A strand-rich protein surface poses an awkward chemical problem: a binder must cover exposed hydrophobic side chains while accommodating the charged groups and backbone amides between them. Here the surface belonged to a single-stranded DNA-binding protein from Moraxella, and the binder was a 124-residue nanobody. All structures and effects below were computed, and none was measured.

Target sequence: MKMLVESINRVKRSGKSKNGNDYTIDVTEVVVKVPYDNADGFGSKFITYPYGKSDNFEKLQTLRGKLPIELDIELGSELNQYSQPVTVVNDIKLPTVKTA

Starting nanobody: QVKLEESGGGLVQAGGSLRLSCAASERIDIDYEVAWFRQAPGAEREFVAVIELAINLTYYADSVKGRFTISRDNAKVTVYLQMNNLKREDTAVYFCAVMDLSDASRYFKPFDYWGQGTQVTVSS

Predicted complex (target, then binder):
Amino acid sequence: MKMLVESINRVKRSGKSKNGNDYTIDVTEVVVKVPYDNADGFGSKFITYPYGKSDNFEKLQTLRGKLPIELDIELGSELNQYSQPVTVVNDIKLPTVKTA
Amino acid sequence: QVKLEESGGGLVQAGGSLRLSCAASERIDIDYEVAWFRQAPGAEREFVAVIELAINLTYYADSVKGRFTISRDNAKVTVYLQMNNLKREDTAVYFCAVMDLSDASRYFKPFDYWGQGTQVTVSS
């Protein structure tokens, strides 16, 4: 589906929680802008979709300086480590180079 | 803090239908998703259906595809689960839950808020 992509972020960090457990966040974030208008507010909100791990950021480097842009995004559903659904980006169709 | 309350559960014969409701104590913004889960006695809780409120994007567990429909009320912030052609294996406590879609860390955490559940019992 076509979505207005506002930003692309690389996040890779690790540490310990308050309970002493190790954690790792390793993700590429695709942030999309959606309009909203209701009794309590109006304008735009942002939805952040995970797009694989942080190394997927390199696949999107050609978008530098071109955001915000409308892109054709394939969304899917994965189960996280708690067996709960998360909407994810499965694929992004990048603009085609005319001469290849 | 969002409080969720499920309703519409009960006893129904196999082949019958029920509609569950998930009511929130305050507006659930369009940057949330709402999901239904169920837990049968002695089993782990399993995913049933989810809707993203901003774009009405829906996903279903394979076991309920074609029989269950998740939807929302445009006038109220209420989410429904229409359950058709019910089977004995659909007997469970059904929970609704919500998650903030602006939070990418959701891939690494459970849903933010949960209801108390409503019992669905399918008899032969």

Numbering runs sequentially along each chain rather than following an antibody scheme. Mutations are always in the binder, and target residues are labelled as such. Each trial was built on and compared with the reference, the best design so far, which was initially the starting nanobody.

## Trial 1

In the computational screen, D31W+F111H was predicted to weaken binding greatly. In CDR1, D31 had formed a salt bridge with target K45. In CDR3, F111 had packed against target Q84 and P85, with a backbone hydrogen bond to Q84. The variant could not be placed reliably, so neither the lost charge nor the more polar ring could be singled out. The reference stood.

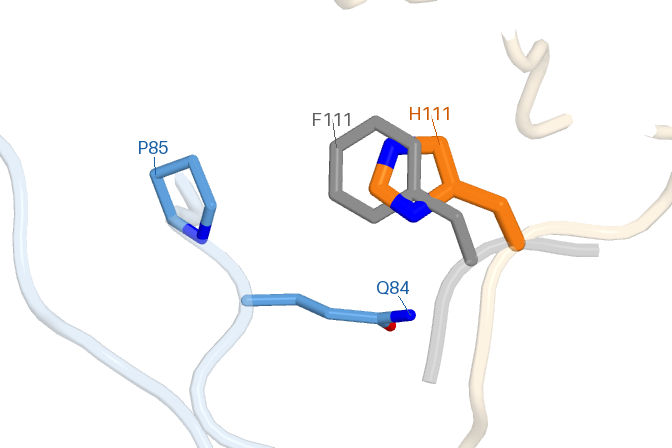
F111H beside target Q84 and P85, with the old side chain gray, the new one orange and target residues blue. In every panel, a dashed line is a polar contact in that particular model; only those that persist from model to model count as bonds in the text.

## Trial 2

Predicted binding rose with D31P+E33Q. P31 gave up the salt bridge but still lay against target K45 and added target I47, suggesting that nonpolar contact could replace the charge pair. Q33, also in CDR1, only grazed target P85 and T87, as E33 had. Framework F47 gained target L79, while A104 left target E29 and T48. Both mutations entered the reference.

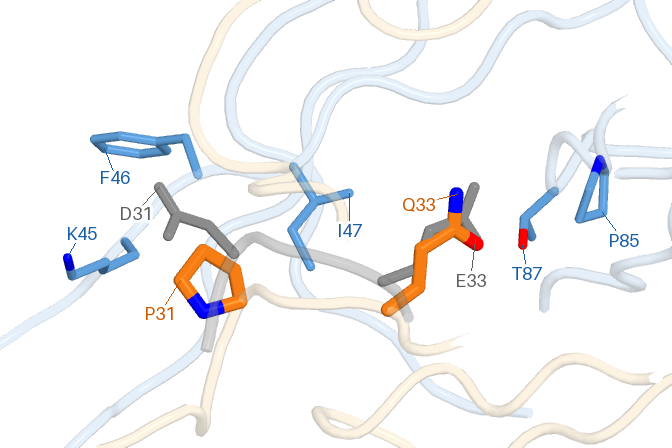
D31P+E33Q with target K45, I47, P85 and T87.

## Trial 3

With E52L+A54Y installed, the binder was expected to be about equivalent. In CDR2, L52 still packed on target Y49 but lost the glutamate's hydrogen bonds to target Y49 and T87. Y54 reached target V34 and I47, where alanine had only brushed I47. A hydrophobic gain may have offset a polar loss. Neither mutation was kept.

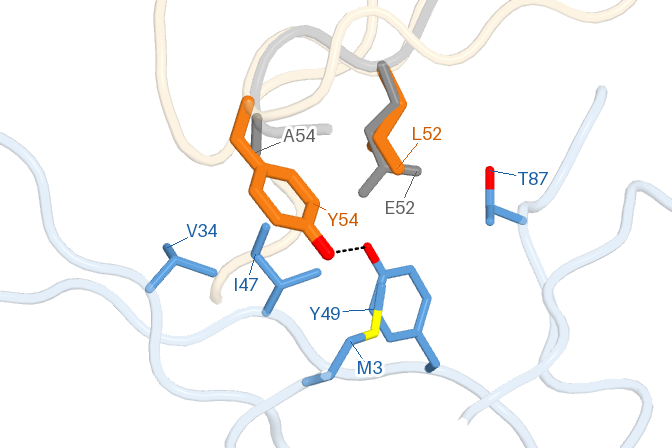
E52L+A54Y with target V34, I47, Y49 and T87.

## Trial 4

The I55V+S105G variant was a stronger predicted binder than the reference. In CDR2, V55 retained target M1 and added target L75, which binder L57 relinquished; Y59 lost its contacts with target G76. In CDR3, G105 gave up the serine's hydrogen bond to target E29. The smaller residues may have let the loops settle better, though the contacts offered no clear explanation. This became the reference.

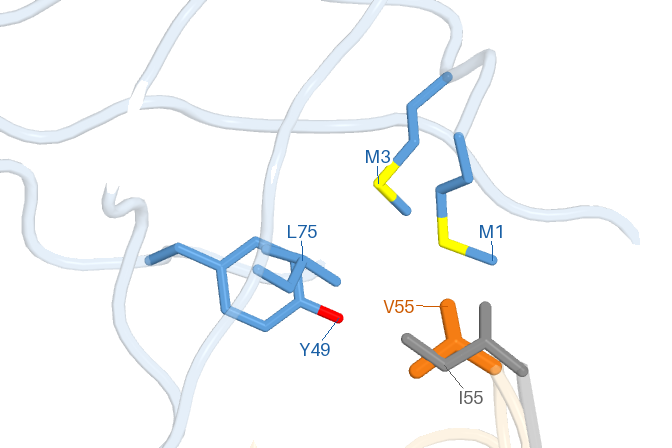
I55V with target M1, M3, Y49 and L75.

## Trial 5

R27L+E52S was predicted to weaken binding. L27 in CDR1 lay against target N38 and A39 but could not replace the arginine's salt bridge to target D40. Serine was apparently too short to reproduce the packing and hydrogen bonds of E52 with target Y49 and T87. Either loss could have mattered, and the pair was dropped.

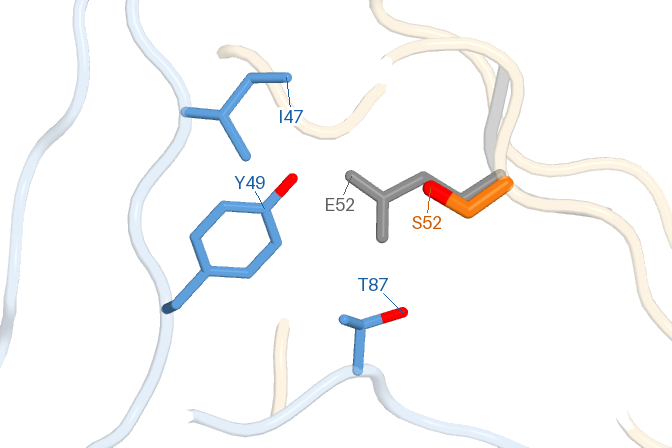
E52S with target I47, Y49 and T87.

## Trial 6

Modelled binding fell with I30P+Y59I. In CDR1, proline only skimmed target Y36, against which I30 had packed. In CDR2, I59 kept target S77 but lacked the tyrosine's reach to target E78. The R27 salt bridge and the contact of V55 with target L75 also disappeared. Thinner coverage plausibly explained the decline, and the reference was retained.

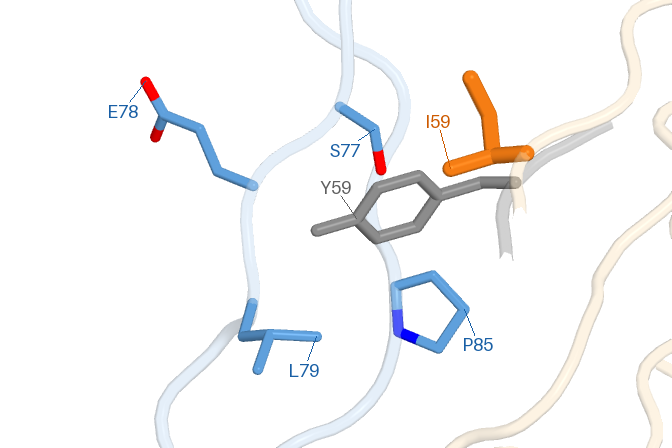
Y59I with target S77, E78, L79 and P85.

## Trial 7

With L57V+S102Y installed, the binder was predicted to be inferior. L57 in CDR2 had rested loosely near target L75 through S77; valine instead met target M1, while V55 lost target L75. In CDR3, Y102 reached target K45, where serine had only grazed target F46. The added contacts left the decline largely unexplained. Neither mutation was adopted.

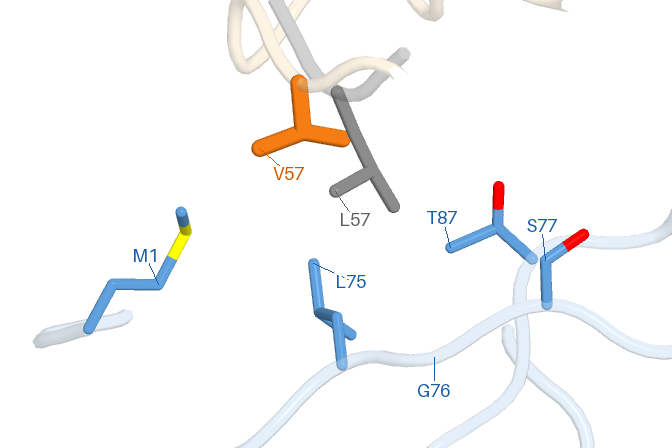
L57V with target M1, L75, G76 and S77.

## Trial 8

The D29N+A35G+L57M+F108Y variant bound more weakly than the reference in the prediction. N29 preserved a hydrogen bond to target N38, G35 lost a marginal touch on target P85, and M57 gained target M1 and L75. In CDR3, Y108 kept target I25 but lost target V27. Its hydroxyl may have suited that aliphatic patch poorly, but the cause was not isolated. The set was discarded.

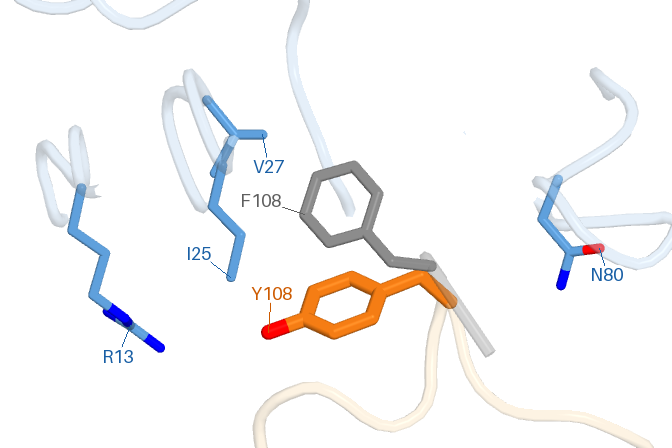
F108Y with target R13, I25, V27 and N80.

## Trial 9

I30V+A54F+R106S+F108L was predicted to strengthen binding. F54 spread across target M3, V34 and I47, a hydrophobic cluster that alanine had hardly reached, and residue 30 moved from target Y36 to V34. L108 kept target I25 without V27, while position 106 in CDR3 had no stable contact before or after. Y107 gained a backbone hydrogen bond to target N80.

R27 and D29 lost their links to target N38 and D40, which therefore seemed dispensable. Covering the cluster was the most plausible benefit, though no mutation was tested alone. All four entered the reference.

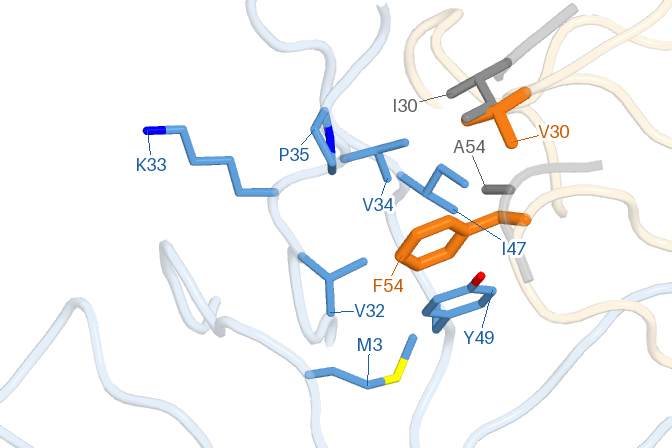
A54F and I30V with target M3, V34, P35 and I47.

## Trial 10

Computed binding dropped with Y59R+F111Y. R59 touched target S77 but lost target E78, despite their complementary charges. Y111 kept the phenylalanine's contacts and added a hydrogen bond to the backbone of target P85, while Y107 lost its bond to target N80. A new hydrogen bond must repay the cost of shedding water, and this one may not have. The reference was unchanged.

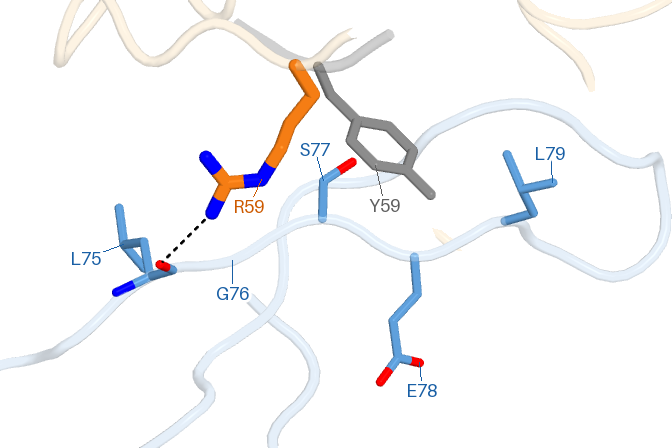
Y59R with target G76, S77, E78 and L79.

## Trial 11

With F54S+Y107K installed, the binder was expected to be poorer. S54 withdrew from the hydrophobic cluster. Y107 in CDR3 had covered target V27, E29, T48, P50 and V86 and hydrogen-bonded to E29, whereas lysine found no lasting partner. F37 and P110 also lost their packing. Removing two broad aromatic surfaces probably accounted for the result, and both mutations were rejected.

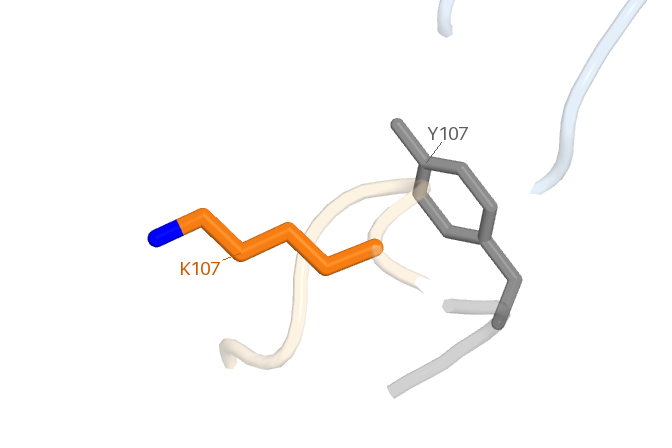
Y107K with the old binder laid onto the new pose, where no target residue is close enough to be drawn.

## Trial 12

The A35W+P110H variant was a far weaker predicted binder than the reference. W35 in CDR1 pressed onto target Q84 and P85, where alanine had scarcely touched P85, and F47 and V50 lost contacts nearby. In CDR3, H110 abandoned the proline's packing on target Y82. Crowding of an occupied site, a less constrained loop, or both could have been responsible. The pair was set aside.

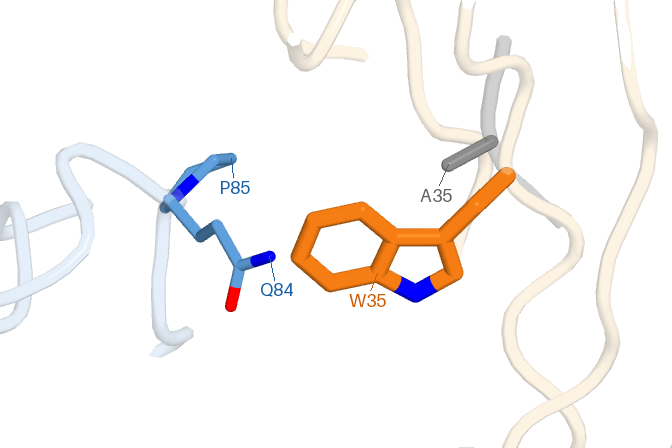
A35W with target Q84 and P85.

## Trial 13

I28L+Q33R+M99R+F111Y was predicted to weaken binding. Positions 28 and 99 stayed off the target. R33 kept the glutamine's hydrogen bond to the backbone of target P85 and added target V86 and T87, and Y111 again bonded to P85. However, V30 lost target V34, and F54 lost target M3 and I47. The polar gains apparently did not compensate for that packing. The reference stood.

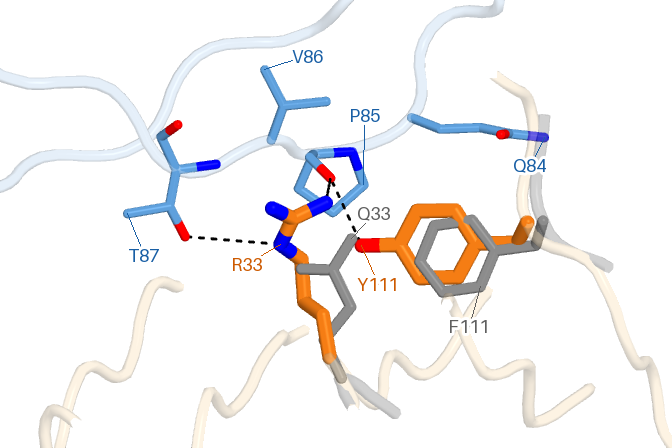
F111Y and Q33R with target Q84, P85, V86 and T87.

## Trial 14

Predicted binding stayed roughly level with N56G+M99K. Position 56 in CDR2 had no stable contact in either form, and K99 in CDR3 merely brushed target P85. Elsewhere, E52 gained contacts as Y107 lost some. These peripheral positions seemed to tolerate the changes, but neither was carried forward.

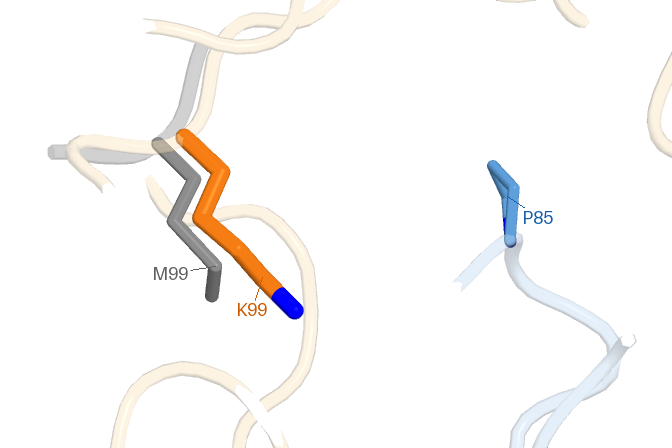
M99K beside target P85.

## Trial 15

With V50L+L57F+Y59F+Y107E installed, the binder was modelled as inferior. L50 in CDR2 still met target P85, F57 gained target L75, G76 and T87, and F59 lost target E78. E107 formed a backbone hydrogen bond with target Q81 but forfeited the tyrosine's packing and put a negative charge near target E29. Lost coverage and repulsion likely outweighed the gains. The set was dropped.

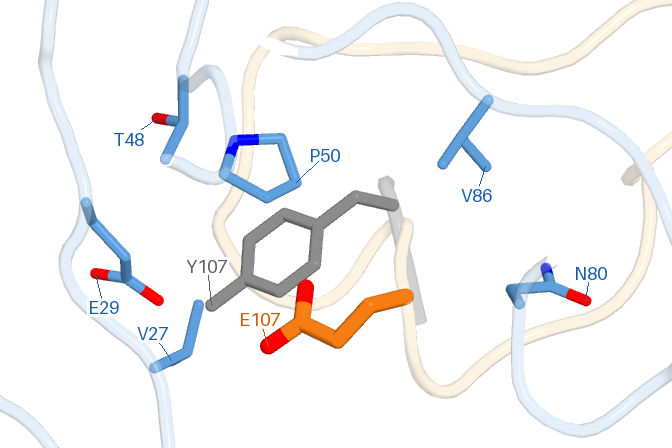
Y107E with target V27, E29, T48, P50 and V86.

## Trial 16

The V50I+F54Y+Y107A+P110R variant was predicted to bind much more weakly than the reference. I50, Y54 and R110 kept their predecessors' target partners, but A107 made no stable contact and the whole binder shifted. Loss of the tyrosine anchor was a likely contributor, perhaps compounded by removing the proline that constrained CDR3. None of these mutations was kept.

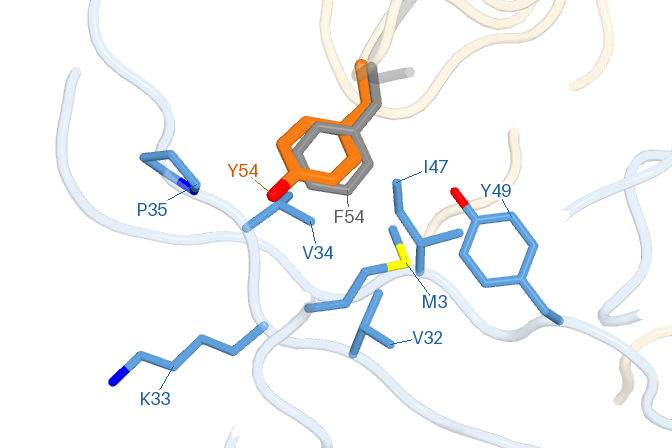
F54Y with target M3, V34, I47 and Y49.

## Trial 17

F54L+V55A+S102Y+F111Y was predicted to weaken binding. L54 only skimmed the cluster that phenylalanine had covered, and A55 kept target M1 but lost target L75. Y102 added target I47 to its contact with K45, and Y111 repeated its hydrogen bond to target P85. V30 and P31 also lost packing. Smaller CDR2 side chains probably underfilled the hydrophobic surface, and the reference was retained.

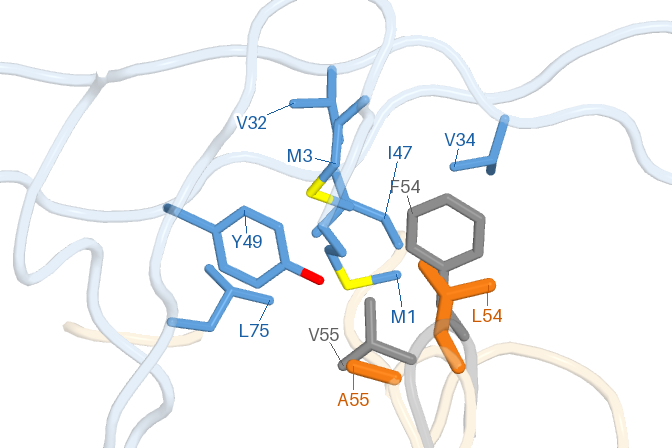
F54L+V55A with target M1, M3, V34, I47 and L75.

## The resulting design

The best design came from trial 9 and carried I30V+D31P+E33Q+A54F+I55V+S105G+R106S+F108L. It had a confidently modelled interface and was predicted to bind far better than the starting nanobody.

Final sequence: QVKLEESGGGLVQAGGSLRLSCAASERIDVPYQVAWFRQAPGAEREFVAVIELFVNLTYYADSVKGRFTISRDNAKVTVYLQMNNLKREDTAVYFCAVMDLSDAGSYLKPFDYWGQGTQVTVSS

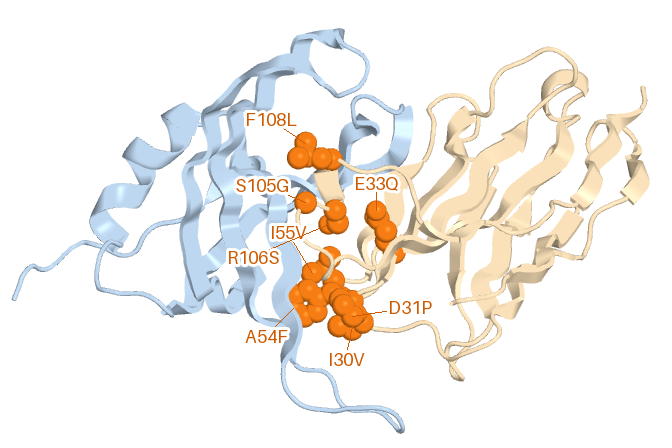
The final complex, with the target pale blue, the binder pale orange and side chains that differ from the start as orange spheres.

## What the target wanted

The predictions favored hydrophobic coverage of the strands, although grouped mutations left individual contributions uncertain. Target M3, V34 and I47 suited phenylalanine at binder position 54, flanked by compact nonpolar V30 and P31. Target M1 and L75 suited valine at 55, and target I25 accepted leucine at 108. Target Q84 and P85 were enclosed by binder F37, F47, V50 and F111, with room apparently only for a small residue at 35.

The favored design also kept tyrosine at 107 across the patch around target E29, tyrosine at 59 along target S77 and E78, and proline at 110 against target Y82. Binder Q33 and E52 supplied hydrogen bonds to the backbone of target P85 and to target Y49, while the starting salt bridges appeared expendable.

The predictions argued against charged or tiny residues at 107, smaller side chains at 54, tryptophan at 35, and replacing Y59 or P110. Substitutions at 57 and tyrosine at 102 or 111 added contacts but appeared only in variants with weaker predicted binding, so an extra contact alone was a poor guide.